# Mutating an antibody Fv against a bacterial HPt domain-containing protein

Target, a bacterial HPt domain-containing protein: MNALKWDREFAMEQAADDRELLQELLTIFKDSLQADVLLIEQGLEEESPSKVCSAAHSIKGASASLGIMGIKELALIIEEESRAGGLETARLKLPELQSLLHQVQNL

Starting Fv, numbered sequentially along each chain: VH: QVQLVQSGAEVKKPGASVKVSCKAFGYTSTRYAIHWVRQAPGQGLEWVGWIIFHNGKTRYAQKFQGRVTMTRDTSISTAYMELSRLRSDDTAVYYCARSPLLALPVFDSWGQGTMVTVSS VL: DIQMTQSPSSVSASVGDRVTIACQASQYIRYGLNWYQQRPGKAPQLLIYAADILHSGVPSRFSGSGSGTDFTLTINSLQPEDFATYYCQQSNGRPITFGGGTKLEIK

Backbone model:
């Protein structure tokens, strides 16, 4: 919860104060996040900065749309390094990203 | 690629109604909202309302409450906006725009626009 | 209603210039701010969402910044295709509202 730094007020406003819509958005986010984290894992195994960068960019956009700032911030760091061709930050931060993915499942 | 294709231009008299259609192509999911935004000639953009495509829930700007109805037909991937009791200041290009549910309200795809002219 | 004030209403610039467009909200909107480009006779197109996130396929010469009430769109090294009208849009409150537009013209 605190590690996610979730701005719930922002998320509810994005959902037009519609609780059912917010829940639908969270469901879509959970699925997209899981898929994109897998793409980062695959990109790291393939030593592909472009694949890691693309997946991190997607995670950043999705998390920002729902105000999940802990994930947005982590994705930004990974995206910036991988855009420059580096993979070390992604390797070091992947366990934290996986932990945040697990926490998101409880939303 | 995803596309939104709108029905053709309409010319109406004051007091009439207009129904504009917006057909979606290239989408694999019904999990999105269709927003309607209008632009009077030489003017900026004005939000009319939205419909969630898969469940049909709607929300309208207060200015249009009682005059606008948004519907959709999931079998043909088409959203509709009907505006009644038209007046000359309803003359505008009417756009449909998609917002993925994850990014509401962000308009990432737009139809080509439908010109609605209201004149006596 | 949340009023969005854009400035300037028009700007003349040359290819290669850096241009900054401001958008101010009448209320605090956090980072619920999007930017669109509209070329003459065309529908608007998304550039930036959540204040600073580039939409897929948008050139990196576009950037967004700001939060709360004051937001900025920056175009570094203008290209011929960038001459258009730009709109900000708040997504924090209802009704959804747009700025009045900034017309960017070739000098």
């Amino acid at each position: 919860m605190n590690a996610l730094k979730w701005d719930r007020e922002f998320a509810m406003e994005q959902a037009a104060d519609d609780r059912e819509l917010l829940q639908e958005l969270l469901t879509i986010f959970k699925d997209s996040l899981q898929a994109d984290v897998l793409l980062i894992e695959q990109g790291l195994e393939e030593e592909s900065p472009s694949k890691v960068c693309s997946a991190a960019h997607s995670i950043k956009g999705a998390s920002a749309s729902l105000g999940i700032m802990g994930i947005k911030e982590l994705a930004l760091i990974i995206e910036e390094e991988s855009r420059a061709g580096g993979l070390e930050t992604a390797r070091l931060k992947l366990p934290e990203l996986q932990s945040l993915l697990h926490q998101v499942q409880n939303l | 690629q995803v596309q939104l294709v709108q029905s053709g231009a309409e010319v109406k008299k004051p007091g009439a109604s207009v129904k504009v259609s917006c057909k979606a192509f290239g989408y694999t999911s019904t999990r999105y909202a269709i927003h309607w935004v209008r632009q009077a000639p030489g003017q900026g953009l004005e939000w009319v309302g939205w419909i969630i495509f898969h469940n049909g829930k709607t929300r309208y700007a207060q200015k249009f409450q009682g005059r606008v109805t948004m519907t959709r037909d999931t079998s043909i991937s088409t959203a509709y906006m009907e505006l009644s009791r038209l007046r000359s200041d309803d003359t505008a290009v009417y756009y449909c725009a998609r917002s993925p549910l994850l990014a509401l309200p962000v308009f990432d795809s737009w139809g080509q626009g439908t010109m609605v002219t209201v004149s006596s | 209603d949340i009023q969005m004030t854009q400035s300037p209403s028009s700007v003349s610039a040359s290819v290669g210039d850096r241009v900054t467009i401001a958008c101010q909200a009448s209320q605090y909107i956090r980072y619920g701010l999007n930017w669109y480009q509209q070329r003459p006779g065309k529908a608007p197109q998304l550039l930036i969402y959540a204040a600073d996130i580039l939409h897929s396929g948008v050139p990196s010469r576009f950037s967004g910044s700001g939060s709360g009430t004051d937001f900025t769109l920056t175009i570094n090294s203008l290209q011929p295709e960038d001459f258009a009208t730009y709109y900000c849009q708040q997504s924090n409150g209802r009704p959804i509202t747009f700025g009045g537009g900034t017309k960017l013209e070739i000098k």

All structures and effects here are computed predictions, and no binding has been measured.

## Heavy R59S

What does R59S in CDR-H2 do to the starting design?

Result: It is predicted to be beneficial and gives the new working design. Heavy Arg59 hydrogen-bonds to the backbone of target Ala16, whereas serine makes no lasting contact, so the contacts do not explain the gain.

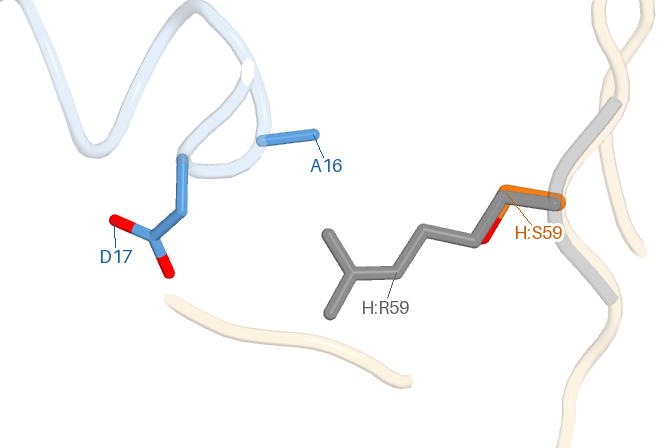
Heavy R59S near target Ala16 and Asp17, with the old side chain gray, the new one orange and target residues blue. The close-ups each come from a single predicted structure, whose polar contacts are dashed; the text goes by what most predictions agree on, which may be fewer bonds.

## Light S91K/N92F

How does S91K/N92F in CDR-L3 fare?

Result: The pair is predicted to be neutral and is not kept. Light Lys91 still bonds to target Gln14, using its backbone. Light Phe92 rests against target Phe10 and Glu13, but Glu13 loses its hydrogen bond to light Asn92 and its salt bridge to light Arg30. Added packing may offset the lost polar contacts.

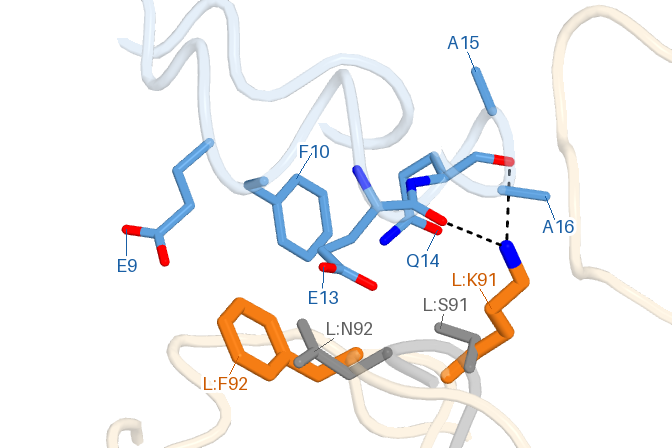
Light S91K/N92F beside target Phe10, Glu13 and Gln14.

## Heavy A103F

What follows from A103F in CDR-H3?

Result: This mutation is predicted to be strongly beneficial and joins the working design. Heavy Ala103 only grazes target Ser65, while phenylalanine lies against target Gly61 and Ala62. These small residues probably leave a flat patch of helix that a ring can cover.

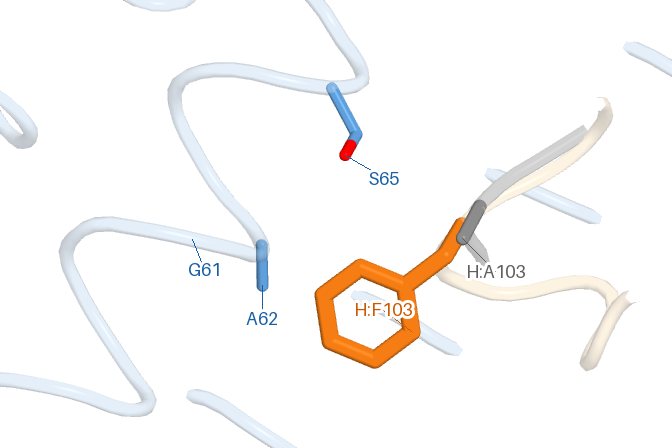
Heavy A103F with target Gly61, Ala62 and Ser65.

## Heavy V106T/F107M

What is the effect of V106T/F107M in CDR-H3?

Result: Predicted to be beneficial, the pair is carried forward. Neither position holds a contact with the target before or after. An effect on loop shape is possible, but neither mutation can be credited alone.

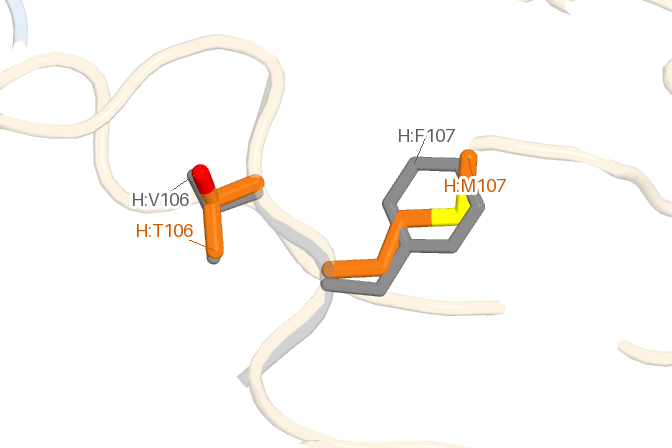
Heavy V106T/F107M, with no target residue near enough to draw.

## Light S91A

How does the working design respond to S91A in CDR-L3?

Result: The mutation is predicted to be deleterious and is dropped. Light Ser91 by now only brushes target Gln14, and alanine brushes target Phe10 and Gln14. The cost may be indirect, as heavy Leu104 leaves target Leu21 and light Tyr31 leaves target Gly67.

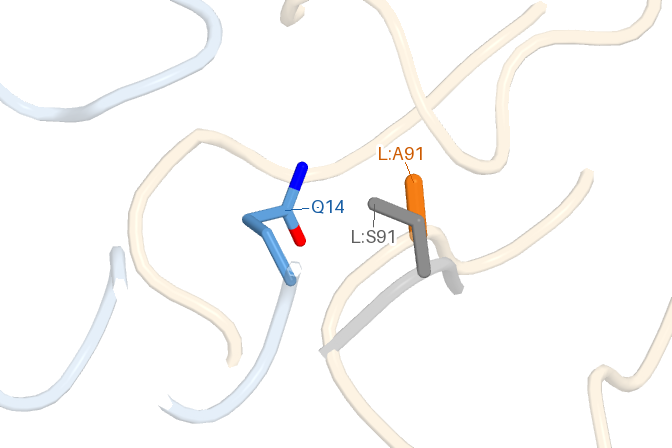
Light S91A next to target Gln14.

## Heavy L101Y and light R30Y/I53L

What happens with L101Y in CDR-H3 plus R30Y/I53L in CDR-L1 and CDR-L2?

Result: The combination is predicted to be strongly deleterious and is discarded. The mutant cannot be placed reliably on the target. In the working design, heavy Leu101 nestles against target Leu21, Glu24, Leu25 and Ile28, light Arg30 pairs with target Asp7, Glu9 and Glu13, and light Ile53 meets target Lys60 and Gly61. Disturbing any of these could be responsible.

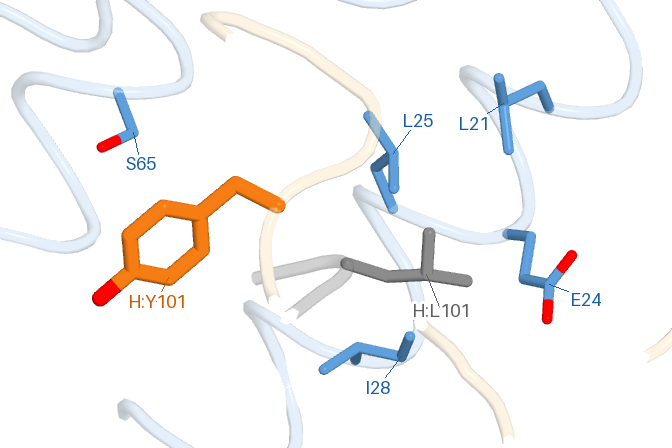
Heavy L101Y, laid onto the earlier design's pose, near target Leu21, Glu24, Leu25 and Ile28.

## Light H55Q

What does H55Q in CDR-L2 do?

Result: It is predicted to be neutral, and the working design stands. Neither histidine nor glutamine engages the target steadily, which probably explains the indifference.

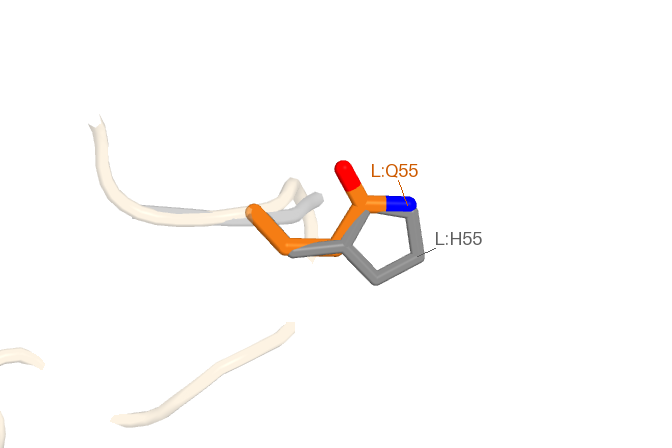
Light H55Q, with no target residue close enough to show.

## Light G32N

How does G32N in CDR-L1 turn out?

Result: This mutation is predicted to be strongly deleterious and is rejected. Light Gly32 hardly reaches target Phe10, whereas asparagine presses against it. Despite some new contacts elsewhere, heavy Leu101 loses target Glu24 and Ile28, and heavy Leu104 loses target Leu21. Asparagine may be too large or polar here, shifting CDR-H3.

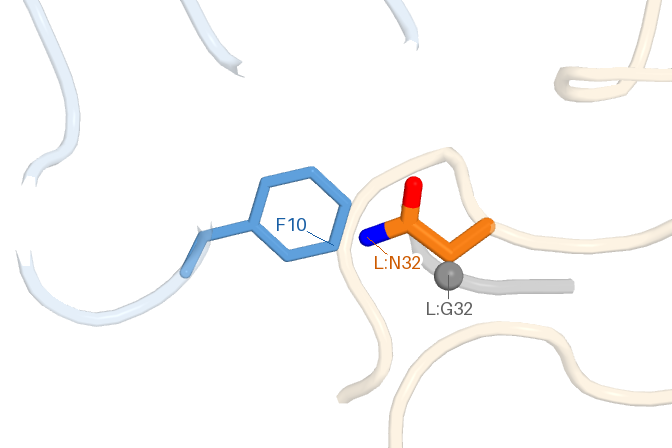
Light G32N beside target Phe10.

## Light R30N

What comes of R30N in CDR-L1?

Result: The exchange is predicted to be deleterious, so arginine stays. Salt bridges from light Arg30 to target Asp7, Glu9 and Glu13 give way to a hydrogen bond to Asp7. An uncharged amide is probably a poor substitute for a positive charge at this acidic patch.

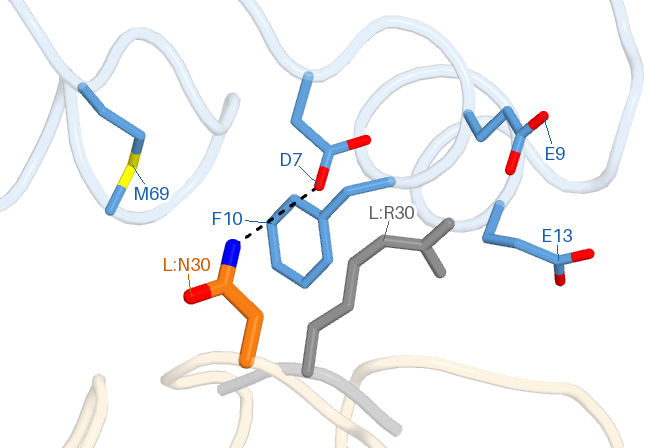
Light R30N with target Asp7, Glu9, Phe10 and Glu13.

## Light H55Q/S91A

What do H55Q in CDR-L2 and S91A in CDR-L3 do together?

Result: The pair is predicted to be deleterious and is set aside. Light Gln55 makes no stable contact, light Ala91 skims target Phe10 and Gln14, and heavy Leu104 again loses target Leu21. The single mutants point to S91A as the likely cause.

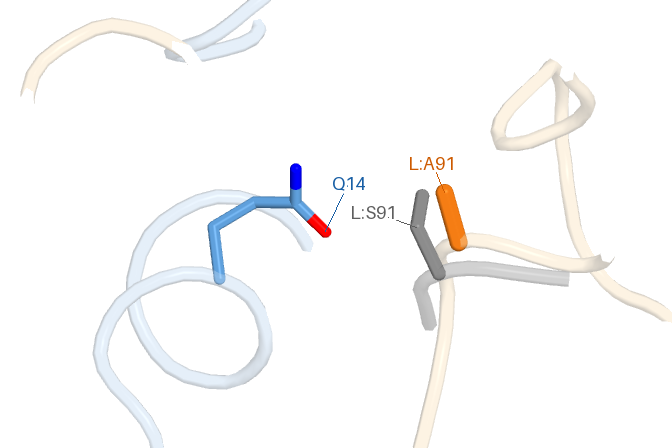
Light S91A in the double mutant, near target Gln14.

## Heavy K57R

How does K57R in CDR-H2 compare with the working design?

Result: Predicted to be neutral, it is not adopted. Arginine keeps the salt bridge of heavy Lys57 to target Asp18 and adds one to target Glu20. Losses elsewhere, including light Ile53 against target Gly61, may cancel that gain.

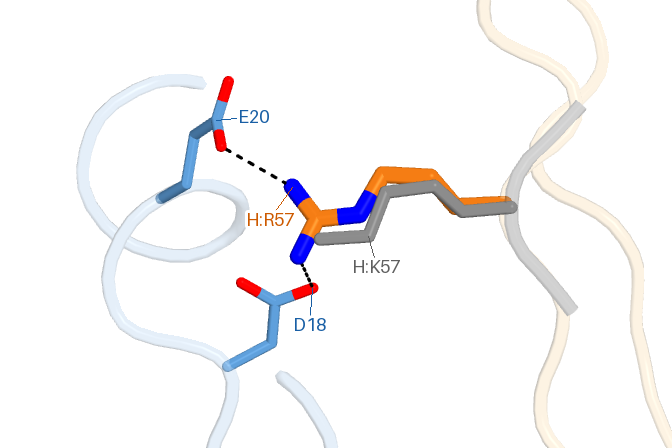
Heavy K57R with target Asp18 and Glu20.

## Heavy H54N/S59R and light G32A

What is the outcome of H54N/S59R in CDR-H2 with G32A in CDR-L1?

Result: The set is predicted to be neutral and is not retained. Heavy Asn54 preserves histidine's hydrogen bond to target Glu24 but not its packing. Heavy Arg59 regains the backbone of target Ala16, and light Ala32 sits against target Phe10. Light Asp52 loses its salt bridge to target Lys72, so gains and losses may balance.

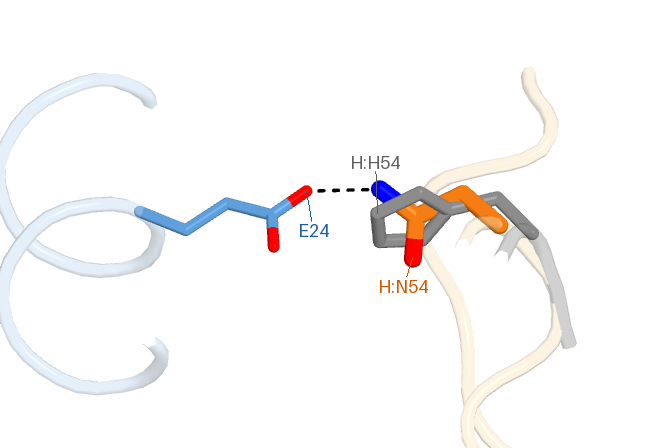
Heavy H54N beside target Glu24.

## Heavy K57R/L104E and light Y49I

What happens when K57R/L104E in CDR-H2 and CDR-H3 accompanies Y49I in the light framework?

Result: Together they are predicted to be strongly deleterious, and none is kept. No trustworthy arrangement of the complex emerges. Beforehand, heavy Leu104 touches target Leu21 and bonds through its backbone to target Gln14, while light Tyr49 covers target Gly61. Since K57R alone is neutral, suspicion falls on the new charge near target Leu21, the lost ring, or both.

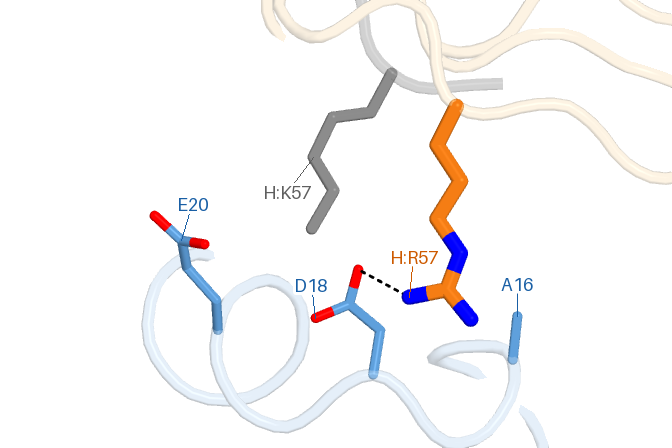
Heavy K57R near target Ala16, Asp18 and Glu20.

## Heavy L101H

What does L101H in CDR-H3 bring?

Result: It is predicted to be strongly deleterious, and leucine remains. Heavy Leu101 spans target Leu21, Glu24, Leu25 and Ile28, of which histidine retains only Ile28. A polar ring seems ill suited to this largely hydrophobic helix face.

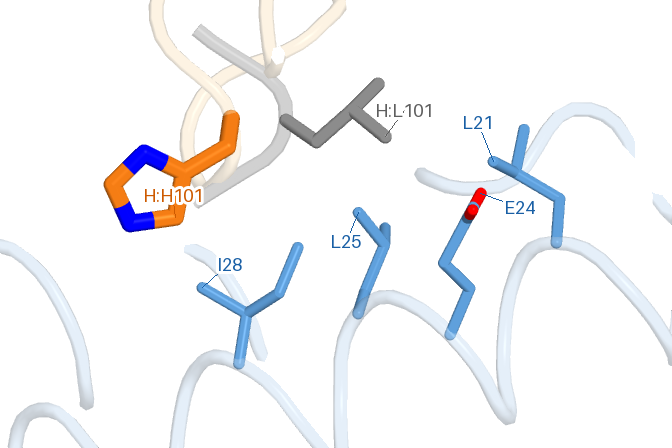
Heavy L101H with target Leu21, Glu24, Leu25 and Ile28.

## Light I53V

How does I53V in CDR-L2 fare?

Result: The working design is unchanged, as the mutation is predicted to be neutral. The shorter valine holds target Lys60 but lets go of target Gly61, while light Ala50 picks up target Ala64, perhaps in compensation.

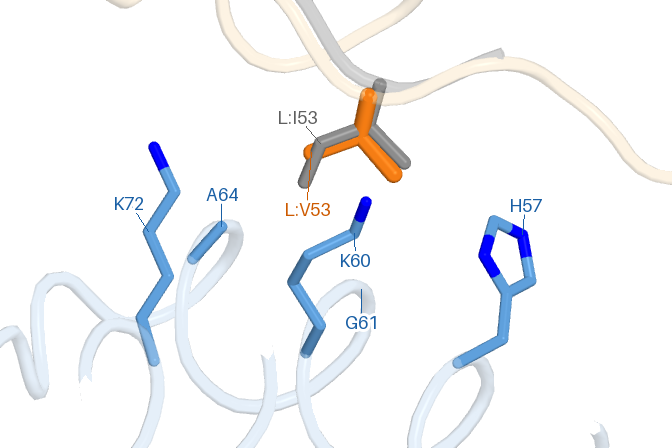
Light I53V near target Lys60, Gly61 and Ala64.

## Heavy S59R and light G32A/S91A

What follows from S59R in CDR-H2 with G32A/S91A in CDR-L1 and CDR-L3?

Result: This combination is predicted to be beneficial and becomes the working design. Heavy Arg59 bonds to the backbone of target Ala16 again. Where the light chain had only glancing contacts, Ala32 now leans on target Phe10 and the Ala91 backbone bonds to target Gln14. Heavy Leu102 gains target Leu66 and light Tyr31 trades target Gly67 for Ala64, although heavy Leu104 loses target Leu21 and light Asp52 loses target Lys72.

S91A is deleterious alone, and the other two are neutral alongside heavy H54N, so the benefit appears to depend on the combination.

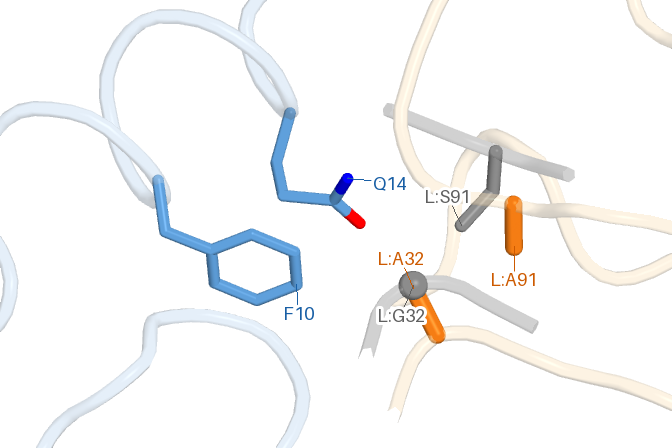
Light G32A/S91A with target Phe10 and Gln14.

## Heavy L102P

What is the effect of L102P in CDR-H3?

Result: The mutation is predicted to be neutral and is left out. Heavy Leu102 contacts target Ile28, Phe29, Ala62 and Leu66, and its backbone bonds to target Ser65. Proline touches only target Leu25 and Leu66. The contacts do not explain why this costs so little.

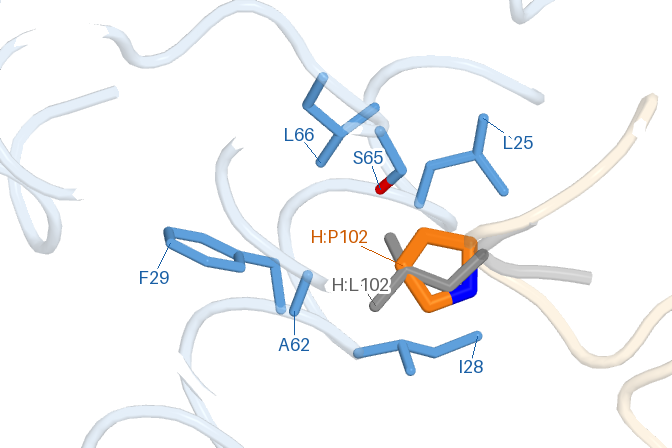
Heavy L102P among target Leu25, Ile28, Phe29, Ala62, Ser65 and Leu66.

## The best design and what the target wants

The best design carries heavy A103F/V106T/F107M and light G32A/S91A, with heavy Arg59 restored. Together these mutations are predicted to be strongly beneficial relative to the start, and the interface is modelled with confidence.

Its sequence: VH: QVQLVQSGAEVKKPGASVKVSCKAFGYTSTRYAIHWVRQAPGQGLEWVGWIIFHNGKTRYAQKFQGRVTMTRDTSISTAYMELSRLRSDDTAVYYCARSPLLFLPTMDSWGQGTMVTVSS VL: DIQMTQSPSSVSASVGDRVTIACQASQYIRYALNWYQQRPGKAPQLLIYAADILHSGVPSRFSGSGSGTDFTLTINSLQPEDFATYYCQQANGRPITFGGGTKLEIK

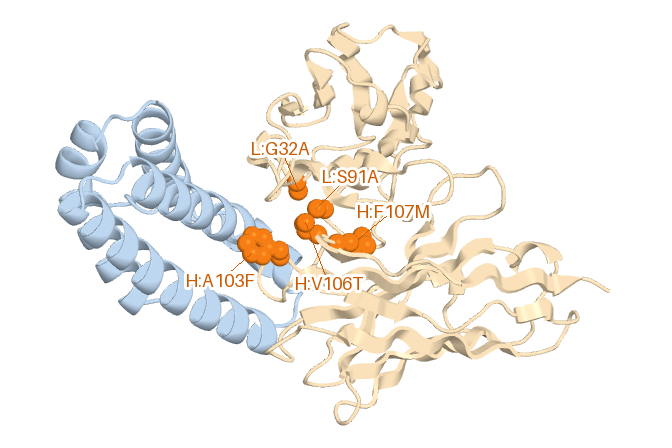
The final complex, with the target pale blue, the binder pale orange and side chains that differ from the start as orange spheres.

The predictions favor a hydrophobic CDR-H3 against the target's helices: leucine at heavy 101 for target Leu21, Leu25 and Ile28, phenylalanine at heavy 103 over target Gly61 and Ala62, and a nonpolar residue, leucine or proline, at heavy 102.

Around this core they favor positive charges, with light Arg30 facing target Asp7, Glu9 and Glu13, and lysine or arginine at heavy 57 facing target Asp18 and Glu20. Alanines at light 32 and 91, near target Phe10 and Gln14, are favored as a set with heavy Arg59. Heavy Thr106 and Met107 help as a pair without steady target contact.

They disfavor histidine at heavy 101, asparagine at light 30 or 32, and light Ala91 without its partners. Tyrosine at heavy 101 or light 30, glutamate at heavy 104 and isoleucine at light 49 are also suspect, though each appears only alongside other mutations.